A tryptophan in a loop of the bacterial YubB ferredoxin-like domain-containing protein sits amid a site of aromatic side chains and acidic neighbors. This protein is the target of a 72-residue minibinder.

Target sequence: MPNWCLNKLTVEHSDPAMVDRFEQTYNAGKTCNEFIPMPEHIGDEWFDWCVDNWGTKWDIGADIGTDKEERYGLKATRVGNQISCSFDSAWSPPIGLYEKLVELGYNVKASYFEPGMAFCGIYDNGFDNYIEYTNKDMIPVALWNEFDMEHFFSDDEIEA

Starting binder: GPSPAEWDRFNKALYVQLAHLVIMGRRIGETPAEIQARSARMFRKTLRVLLPSVRISNQAIDDYVDAFIDRH

A model of the two together, with the target as the first chain:
């Protein structure tokens, strides 16, 4: 079982068809594969391929018809041309997916938090502010509040 | 020592985390030395967290990270 990376993602596109495309594939739990299809006969190289191309071990999206022990997700929330979603990814955020979405004209902003390896960050349209923290003071307040990070620190770590 | 499953878990975690650092480090304009330093630090952290009983020399860590960077 991997460490789960927690993610909050907002995507926006001026073309309603592209917004529809993201929403439909995200709610189907096949987002990475829609935008960066895995080759049909990849065989034993699938792990390296997924990481190199998607940025994470498994696809992401809403947890519909999938093994819930492996990943979790909620259905996307759509307001106008903007979609917001929260999901877990194995070990790391799906940076490769985000890069592809930006290439396709999406505005992409995502926050990520992996408490097991103590890193967090913000991806914003190709800029990635990756934070390897050793204490709570290194974490921007916005990320702390967004992920309610107090629950991942001991009382000693909070009062240090 | 660690079981084959524990080594597999370490190798996968390391691969995913190093791929993120190297790919995005290049994209955001970090120098090769900066990427190497961050990657080696992540290697040491991943080792400490997932295989705490294992000791690997700094040279072996650097060699692995350099090879990983060259491949990506």
């Amino acid at each position: 079982m991997p460490n789960w990376c927690l993610n909050k993602l907002t995507v926006e596109h001026s073309d309603p068809a592209m917004v529809d495309r993201f929403e439909q594939t995200y709610n189907a739990g096949k987002t990475c594969n829609e935008f960066i299809p895995m080759p049909e006969h990849i065989g034993d190289e699938w792990f390296d391929w997924c990481v190199d191309n998607w940025g994470t071990k498994w696809d992401i999206g809403a947890d519909i018809g999938t093994d819930k022990e492996e990943r979790y997700g909620l259905k996307a929330t759509r307001v106008g041309n903007q979609i917001s979603c929260s999901f877990d990814s194995a070990w790391s955020p799906p940076i490769g997916l985000y890069e592809k979405l930006v290439e396709l004209g999406y505005n992409v902003k995502a926050s990520y938090f992996e408490p097991g390896m103590a890193f967090c960050g913000i991806y914003d349209n190709g800029f990635d502010n990756y934070i390897e923290y050793t204490n709570k003071d290194m974490i921007p307040v916005a990320l702390w509040n967004e992920f309610d990070m107090e629950h991942f620190f001991s009382d000693d770590e909070i009062e240090a | 020592g660690p079981s084959p499953a524990e080594w597999d878990r370490f190798n996968k975690a390391l691969y995913v985390q190093l791929a993120h650092l190297v790919i995005m480090g290049r994209r955001i304009g970090e120098t090769p030395a900066e990427i190497q330093a961050r990657s080696a630090r992540m290697f040491r952290k991943t080792l400490r967290v997932l295989l705490p009983s294992v000791r690997i020399s700094n040279q072996a860590i650097d060699d692995y990270v350099d090879a990983f960077i060259d491949r990506h």

That tryptophan, Trp91, meets Arg9, Ala13 and Val16 of the binder's first helix and Leu50 of its second. All structures and effects on binding described here are computed, and none has been checked by experiment. Each design edits the baseline, meaning the best binder so far, beginning with the starting sequence.

If Arg27Ile is made in the first helix, would you predict a stronger or weaker binder? Much weaker. Binder Arg27 lies against target Glu99 and forms a salt bridge with it, whereas the isoleucine design cannot be placed reliably on the target. A short, uncharged side chain is probably a poor partner for this acidic spot.

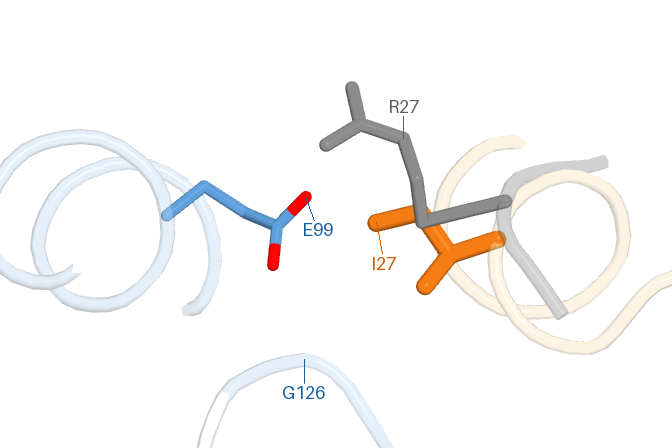
Arg27Ile overlaid on the baseline pose, with the old side chain gray, the new one orange, and target Glu99 and Gly126 blue. Here and below, any dashes link polar atoms that lie close in one sampled model; the description keeps to bonds found in a majority of the models.

Good or bad for predicted binding: Ala13Met, in the first helix? Very bad. The binder's alanine rests its methyl group on target Trp91, and with methionine no dependable bound arrangement emerges. The helix may approach the indole ring too closely to house a longer side chain comfortably.

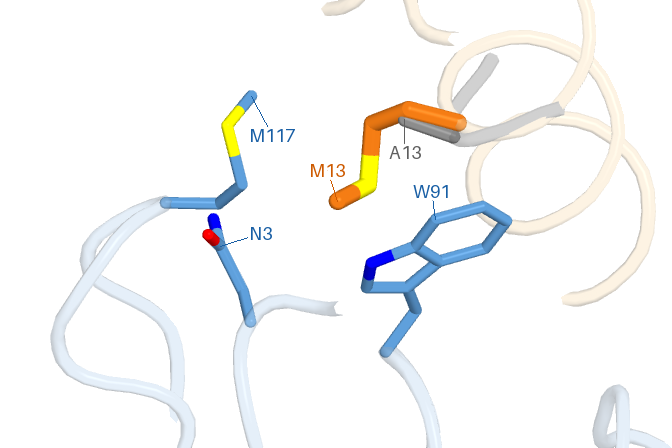
Ala13Met with target Asn3, Trp91 and Met117.

Briefly: Leu21Met, in the first helix, and modeled binding? It impairs it. Both side chains touch target Tyr130, but their neighbors shift. Binder His20 loses its hydrogen bond to target Ser92, and binder His20 and Met24 both leave target Ile95. New contacts, from binder Gln17 to the target's Trp91 backbone and from Met24 to Tyr130, apparently do not compensate.

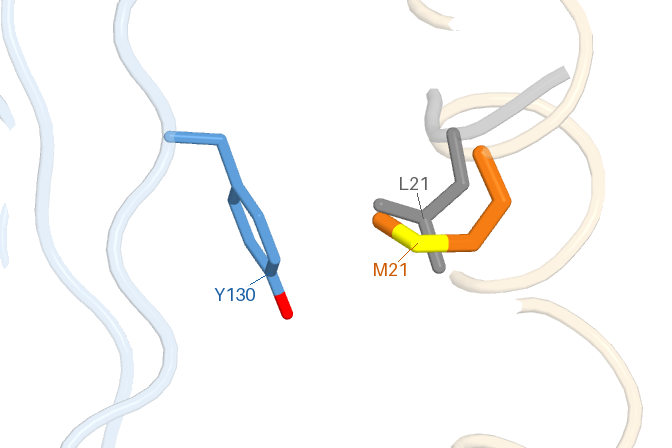
Leu21Met beside target Tyr130.

If Met24Leu in the first helix is paired with Lys45Arg in the second, would you expect a stronger or weaker binder? Neither; the prediction is comparable, so the baseline stays. Binder Leu24 keeps methionine's contact with target Asp128 but trades Ile95, Glu99 and Tyr123 for Tyr130. Binder Arg45 retains lysine's salt bridge to target Glu132 and hydrogen bonds to the Met117 and Ala118 backbone, adding one to the Tyr133 backbone while losing the packing against Met117. This result alone cannot separate two neutral edits from two that cancel.

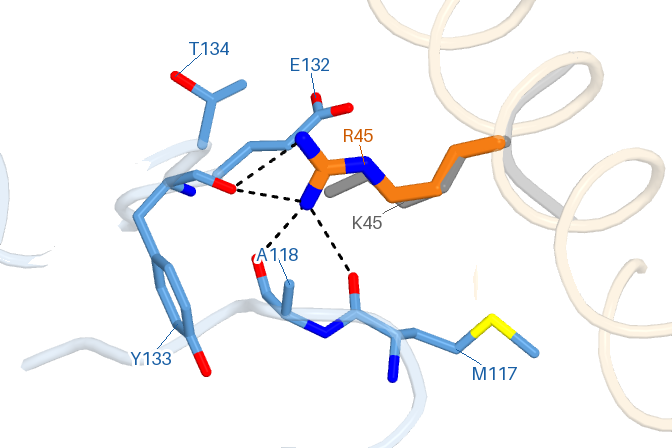
Lys45Arg with target Met117, Ala118, Glu132 and Tyr133.

Is Arg27Leu predicted to be good or bad for binding? Very bad. Leucine cannot reproduce arginine's salt bridge to target Glu99, and the binder's placement becomes uncertain. Since leucine and isoleucine branch differently yet fare alike, the lost charge is a likelier cause than shape.

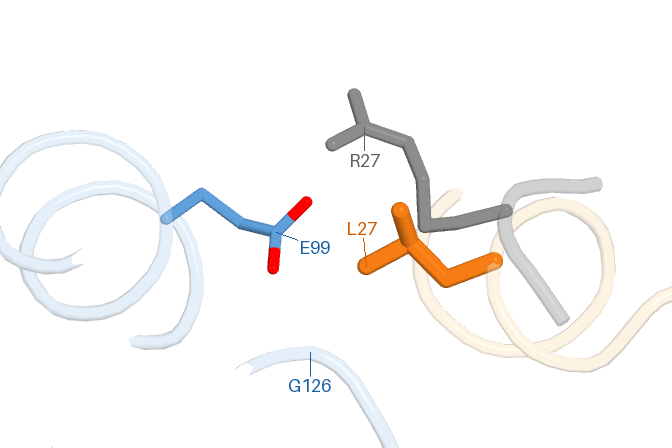
Arg27Leu superimposed on the baseline pose, near target Glu99 and Gly126.

What does Met24Leu alone do to computed binding? It improves it, and this design becomes the baseline. The binder's leucine again lies against target Asp128 and Tyr130, giving up Ile95, Glu99 and Tyr123. Binder Arg27 and Arg41 also lose their packing against target Glu99 and Glu132, respectively. A less flexible side chain seated on an aromatic ring may be worth more than methionine's wider reach. By comparison, Lys45Arg seems to cancel this benefit in the paired design.

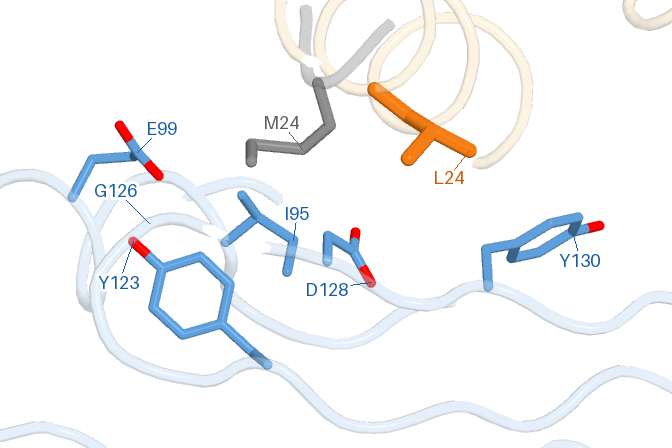
Met24Leu among target Ile95, Glu99, Tyr123, Asp128 and Tyr130.

If Lys12Glu is made in the first helix, is the modeled binder stronger or weaker? Stronger, and the edit joins the baseline. Binder Lys12 touches target Phe47 and Lys57, putting like charges together. Glutamate keeps those neighbors, forms a salt bridge with Lys57, and both touches and hydrogen-bonds to target Trp91. Turning repulsion into attraction plausibly explains the gain.

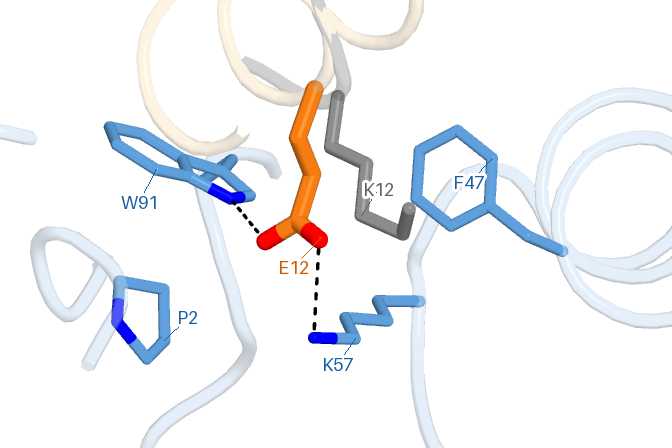
Lys12Glu with target Pro2, Phe47, Lys57 and Trp91.

Good or bad for expected binding: Gln17Asp, in the first helix? Very bad. Binder Gln17 only grazes target Trp91 and Met117, yet aspartate leaves no trustworthy model of the complex. Such light contacts do not explain the result, though burying a charge beside nonpolar groups could be costly, and aspartate is a poor helix former.

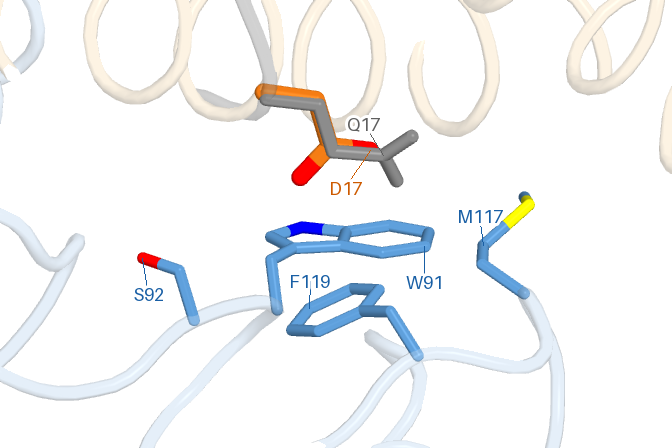
Gln17Asp overlaid on the baseline pose, with target Trp91, Ser92, Met117 and Phe119.

Briefly: Met42Gln, in the second helix, and predicted binding? No appreciable effect, and the edit is not kept. Either side chain merely brushes target Tyr130 and Glu132, which suggests that this binder position contributes little.

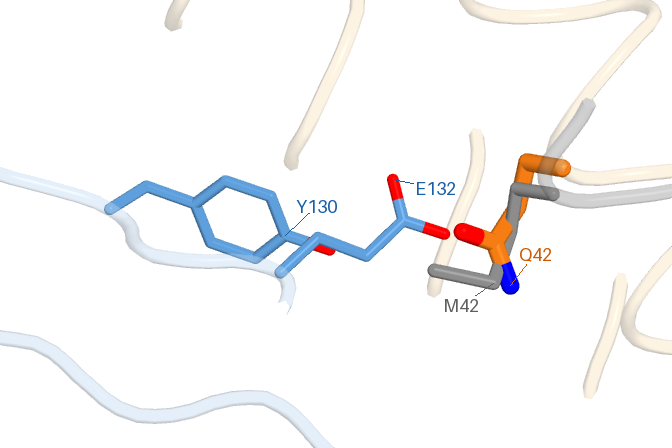
Met42Gln near target Tyr130 and Glu132.

If Ile23Arg and Ile28Arg are made together in the first helix, would you predict a stronger or weaker binder? Stronger, and both enter the baseline. Neither isoleucine makes lasting contact with the target. Binder Arg23 reaches target Ile95, forms a salt bridge with Glu99 and hydrogen-bonds to the Asp52 backbone, while binder Arg28 hydrogen-bonds to the backbone of target Asp128. Binder His20 and Thr46 lose touch with target Ile95 and Met117, respectively. Long, positive side chains seem to suit this acidic region, but neither edit can be credited alone.

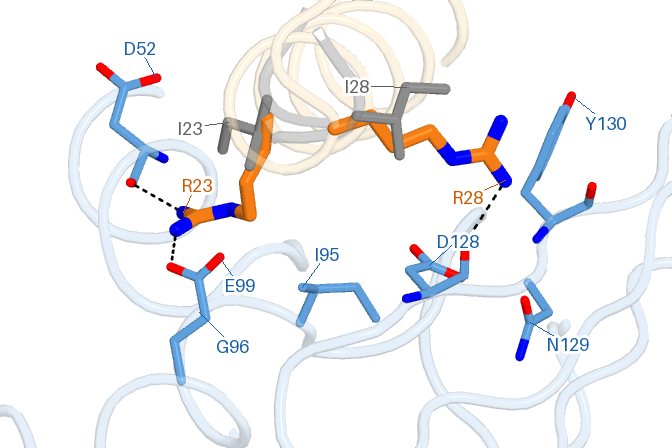
Ile23Arg and Ile28Arg with target Asp52, Ile95, Glu99 and Asp128.

Good or bad for modeled binding: Arg27Lys? Neither, so arginine stays. The binder's lysine only skims target Glu99 and Gly126, without arginine's salt bridge. Keeping a positive charge may be enough, which would fit the hydrophobic edits here. However, binder Arg23 now also pairs with Glu99 and could be cushioning the loss.

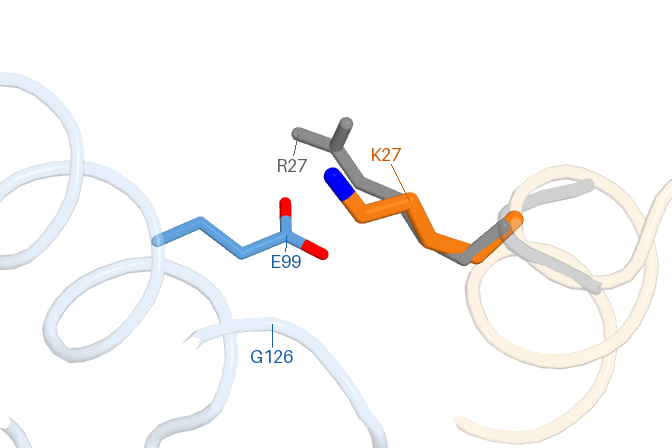
Arg27Lys near target Glu99 and Gly126.

How does Arg23Ala affect predicted binding? Hardly at all, and the baseline holds. Alanine gives up arginine's contacts with target Asp52, Ile95 and Glu99, so these appear dispensable. The gain from the arginine pair may therefore come from binder Arg28, or from removing the isoleucines.

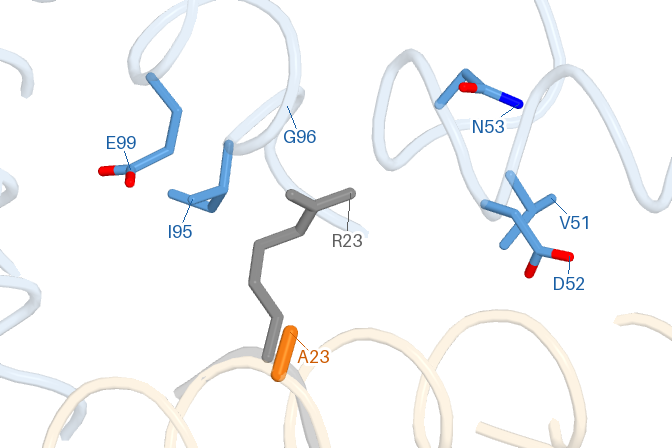
Arg23Ala with target Asp52, Ile95, Gly96 and Glu99.

If Glu12Asp is made, would you expect a stronger or weaker binder? Neither; the prediction is much as before, and glutamate remains. The shorter aspartate loses target Trp91 but still touches Phe47 and forms the salt bridge with Lys57. This points to negative charge as the useful feature at binder position 12.

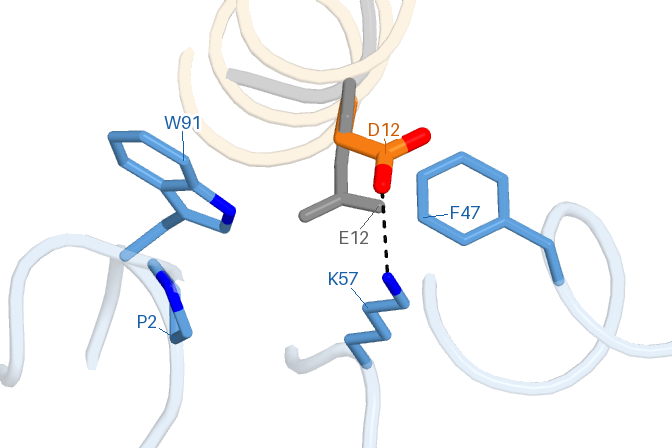
Glu12Asp with target Pro2, Phe47, Lys57 and Trp91.

Good or bad for computed binding: Tyr15Phe, in the first helix? Neither, so the baseline is unchanged. Without its hydroxyl, the binder's ring loses its contact and hydrogen bond with target Asp52 but still lies against Phe47, Asp48 and Val51. Binder Thr46 also regains target Met117. The ring probably does most of the work here.

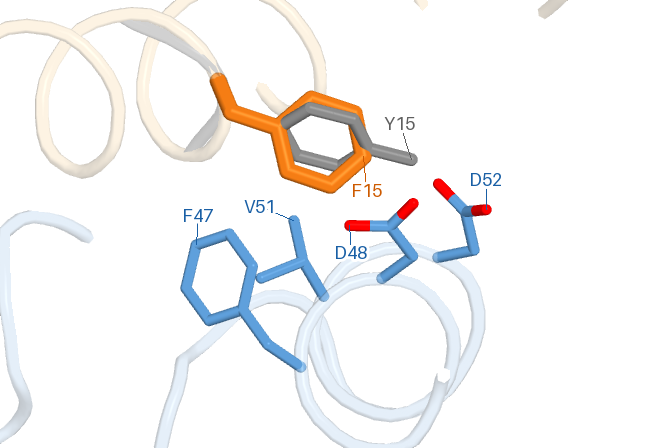
Tyr15Phe among target Phe47, Asp48, Val51 and Asp52.

Briefly: Leu21Ala in the first helix plus Val49Phe in the second, and modeled binding? No clear effect, and neither edit is kept. Binder Ala21 falls short of target Tyr130, while Phe49 extends valine's contact with target Met117 to Gly116 and Ala118. Binder His20 loses its hydrogen bond to target Ser92, but binder Gln17 gains one to the target's Trp91 backbone. Binder Met42 and Thr46 settle against target Tyr130 and Met117, respectively, so gains and losses may balance.

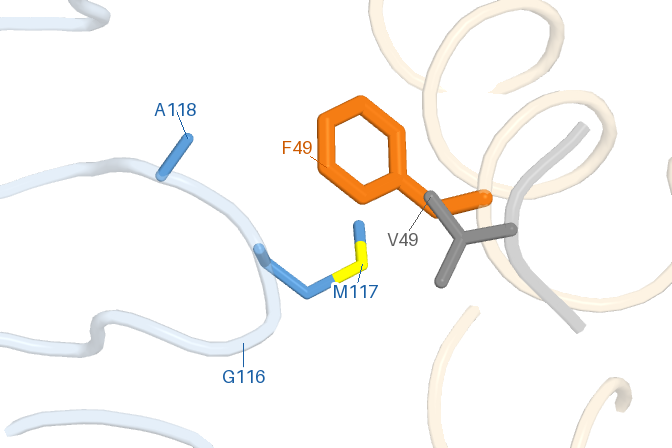
Val49Phe with target Gly116, Met117 and Ala118.

If Val49Phe is made alone, is the predicted binder stronger or weaker? Neither, and valine stays. The ring adds target Gly116 to the Met117 contact, and binder Thr46 reaches Met117 too. Meanwhile, binder Leu50 loses Met117 and His20 loses its bond to target Ser92. Extra bulk seems only to redistribute contacts, which also implies that Leu21Ala costs little in the paired design.

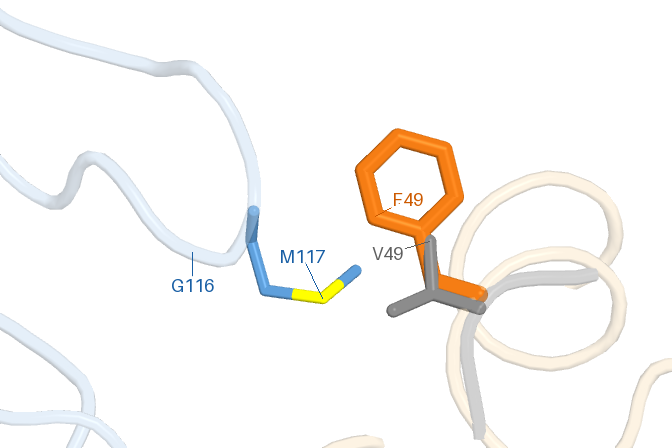
Val49Phe beside target Gly116 and Met117.

Is Ala13Tyr expected to be good or bad for binding? Bad. Tyrosine keeps alanine's contact with target Trp91, adds Met117 and hydrogen-bonds to Glu114, while binder Gln17 and His20 pick up target Phe119 and Ile95, respectively. Yet binder Leu50 parts from Trp91 and Met117, and His20 loses its bond to target Ser92. As with methionine, bulk probably disturbs the fit, though tyrosine's new contacts may soften the penalty.

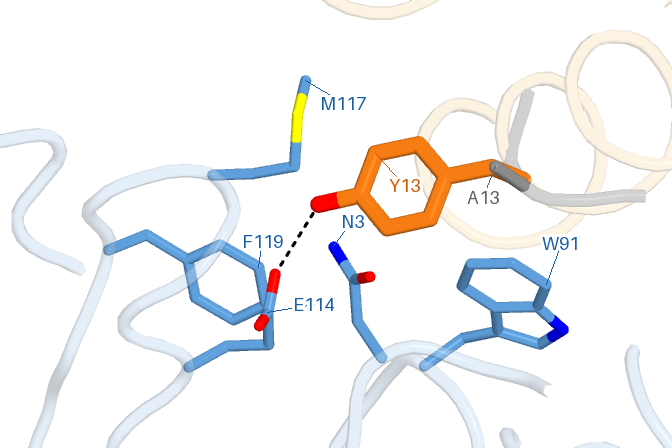
Ala13Tyr with target Trp91, Glu114, Met117 and Phe119.

Briefly: Lys45Phe and predicted binding? Little effect, so lysine stays. Phenylalanine still rests on target Met117 but forfeits the hydrogen bond to its backbone and the salt bridge to target Glu132. Binder Thr46 gains Met117, binder Leu50 loses both Met117 and target Trp91, and binder His20 loses its bond to target Ser92. Lysine's polar contacts appear optional, although the contacts do not explain why these losses cost so little.

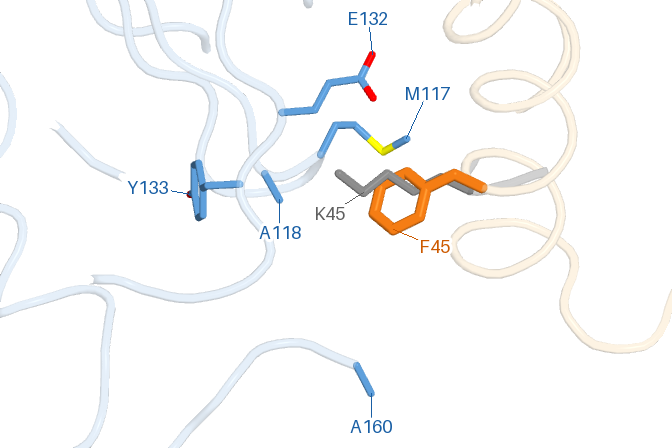
Lys45Phe with target Met117, Ala118, Glu132 and Tyr133.

The best design overall carries Lys12Glu, Ile23Arg, Met24Leu and Ile28Arg. It is predicted to bind far better than the starting binder, and its interface is modeled with confidence.

Its sequence: GPSPAEWDRFNEALYVQLAHLVRLGRRRGETPAEIQARSARMFRKTLRVLLPSVRISNQAIDDYVDAFIDRH

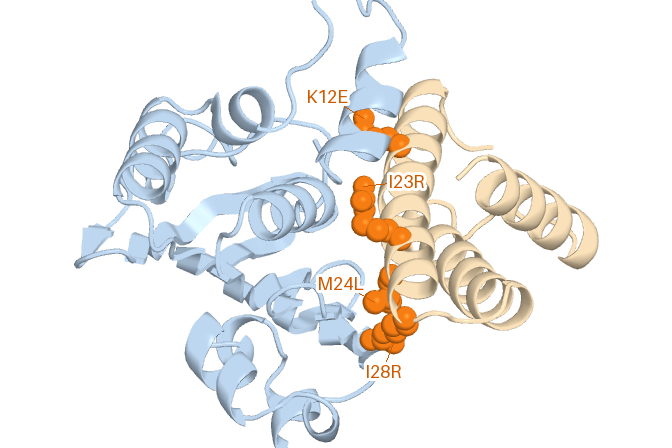
The whole final complex, with the target pale blue, the binder pale orange and the side chains that differ from the start as orange spheres.

Against this target, the predictions favor a first helix that carries most of the interface. Binder Arg9, a small Ala13 and Val16 surround target Trp91, and an aromatic ring at binder position 15 covers target Phe47 and Val51. Binder His20 and Leu24 meet target Asp128 and Tyr130, with leucine preferred over methionine at position 24. Arg9, Val16 and His20 are never varied, so their roles rest on modeled contacts alone. The second helix covers target Met117 and Glu132 and tolerates more change at positions 42, 45 and 49.

The predictions also favor complementary charges: an acidic side chain at binder position 12 for target Lys57, a positive one at 27 for target Glu99, and arginines in place of the isoleucine pair at 23 and 28, although alanine serves about as well at 23. They disfavor bulk at binder position 13, aspartate at 17, methionine at 21, hydrophobic replacements at 27 and, more tentatively, arginine at 45.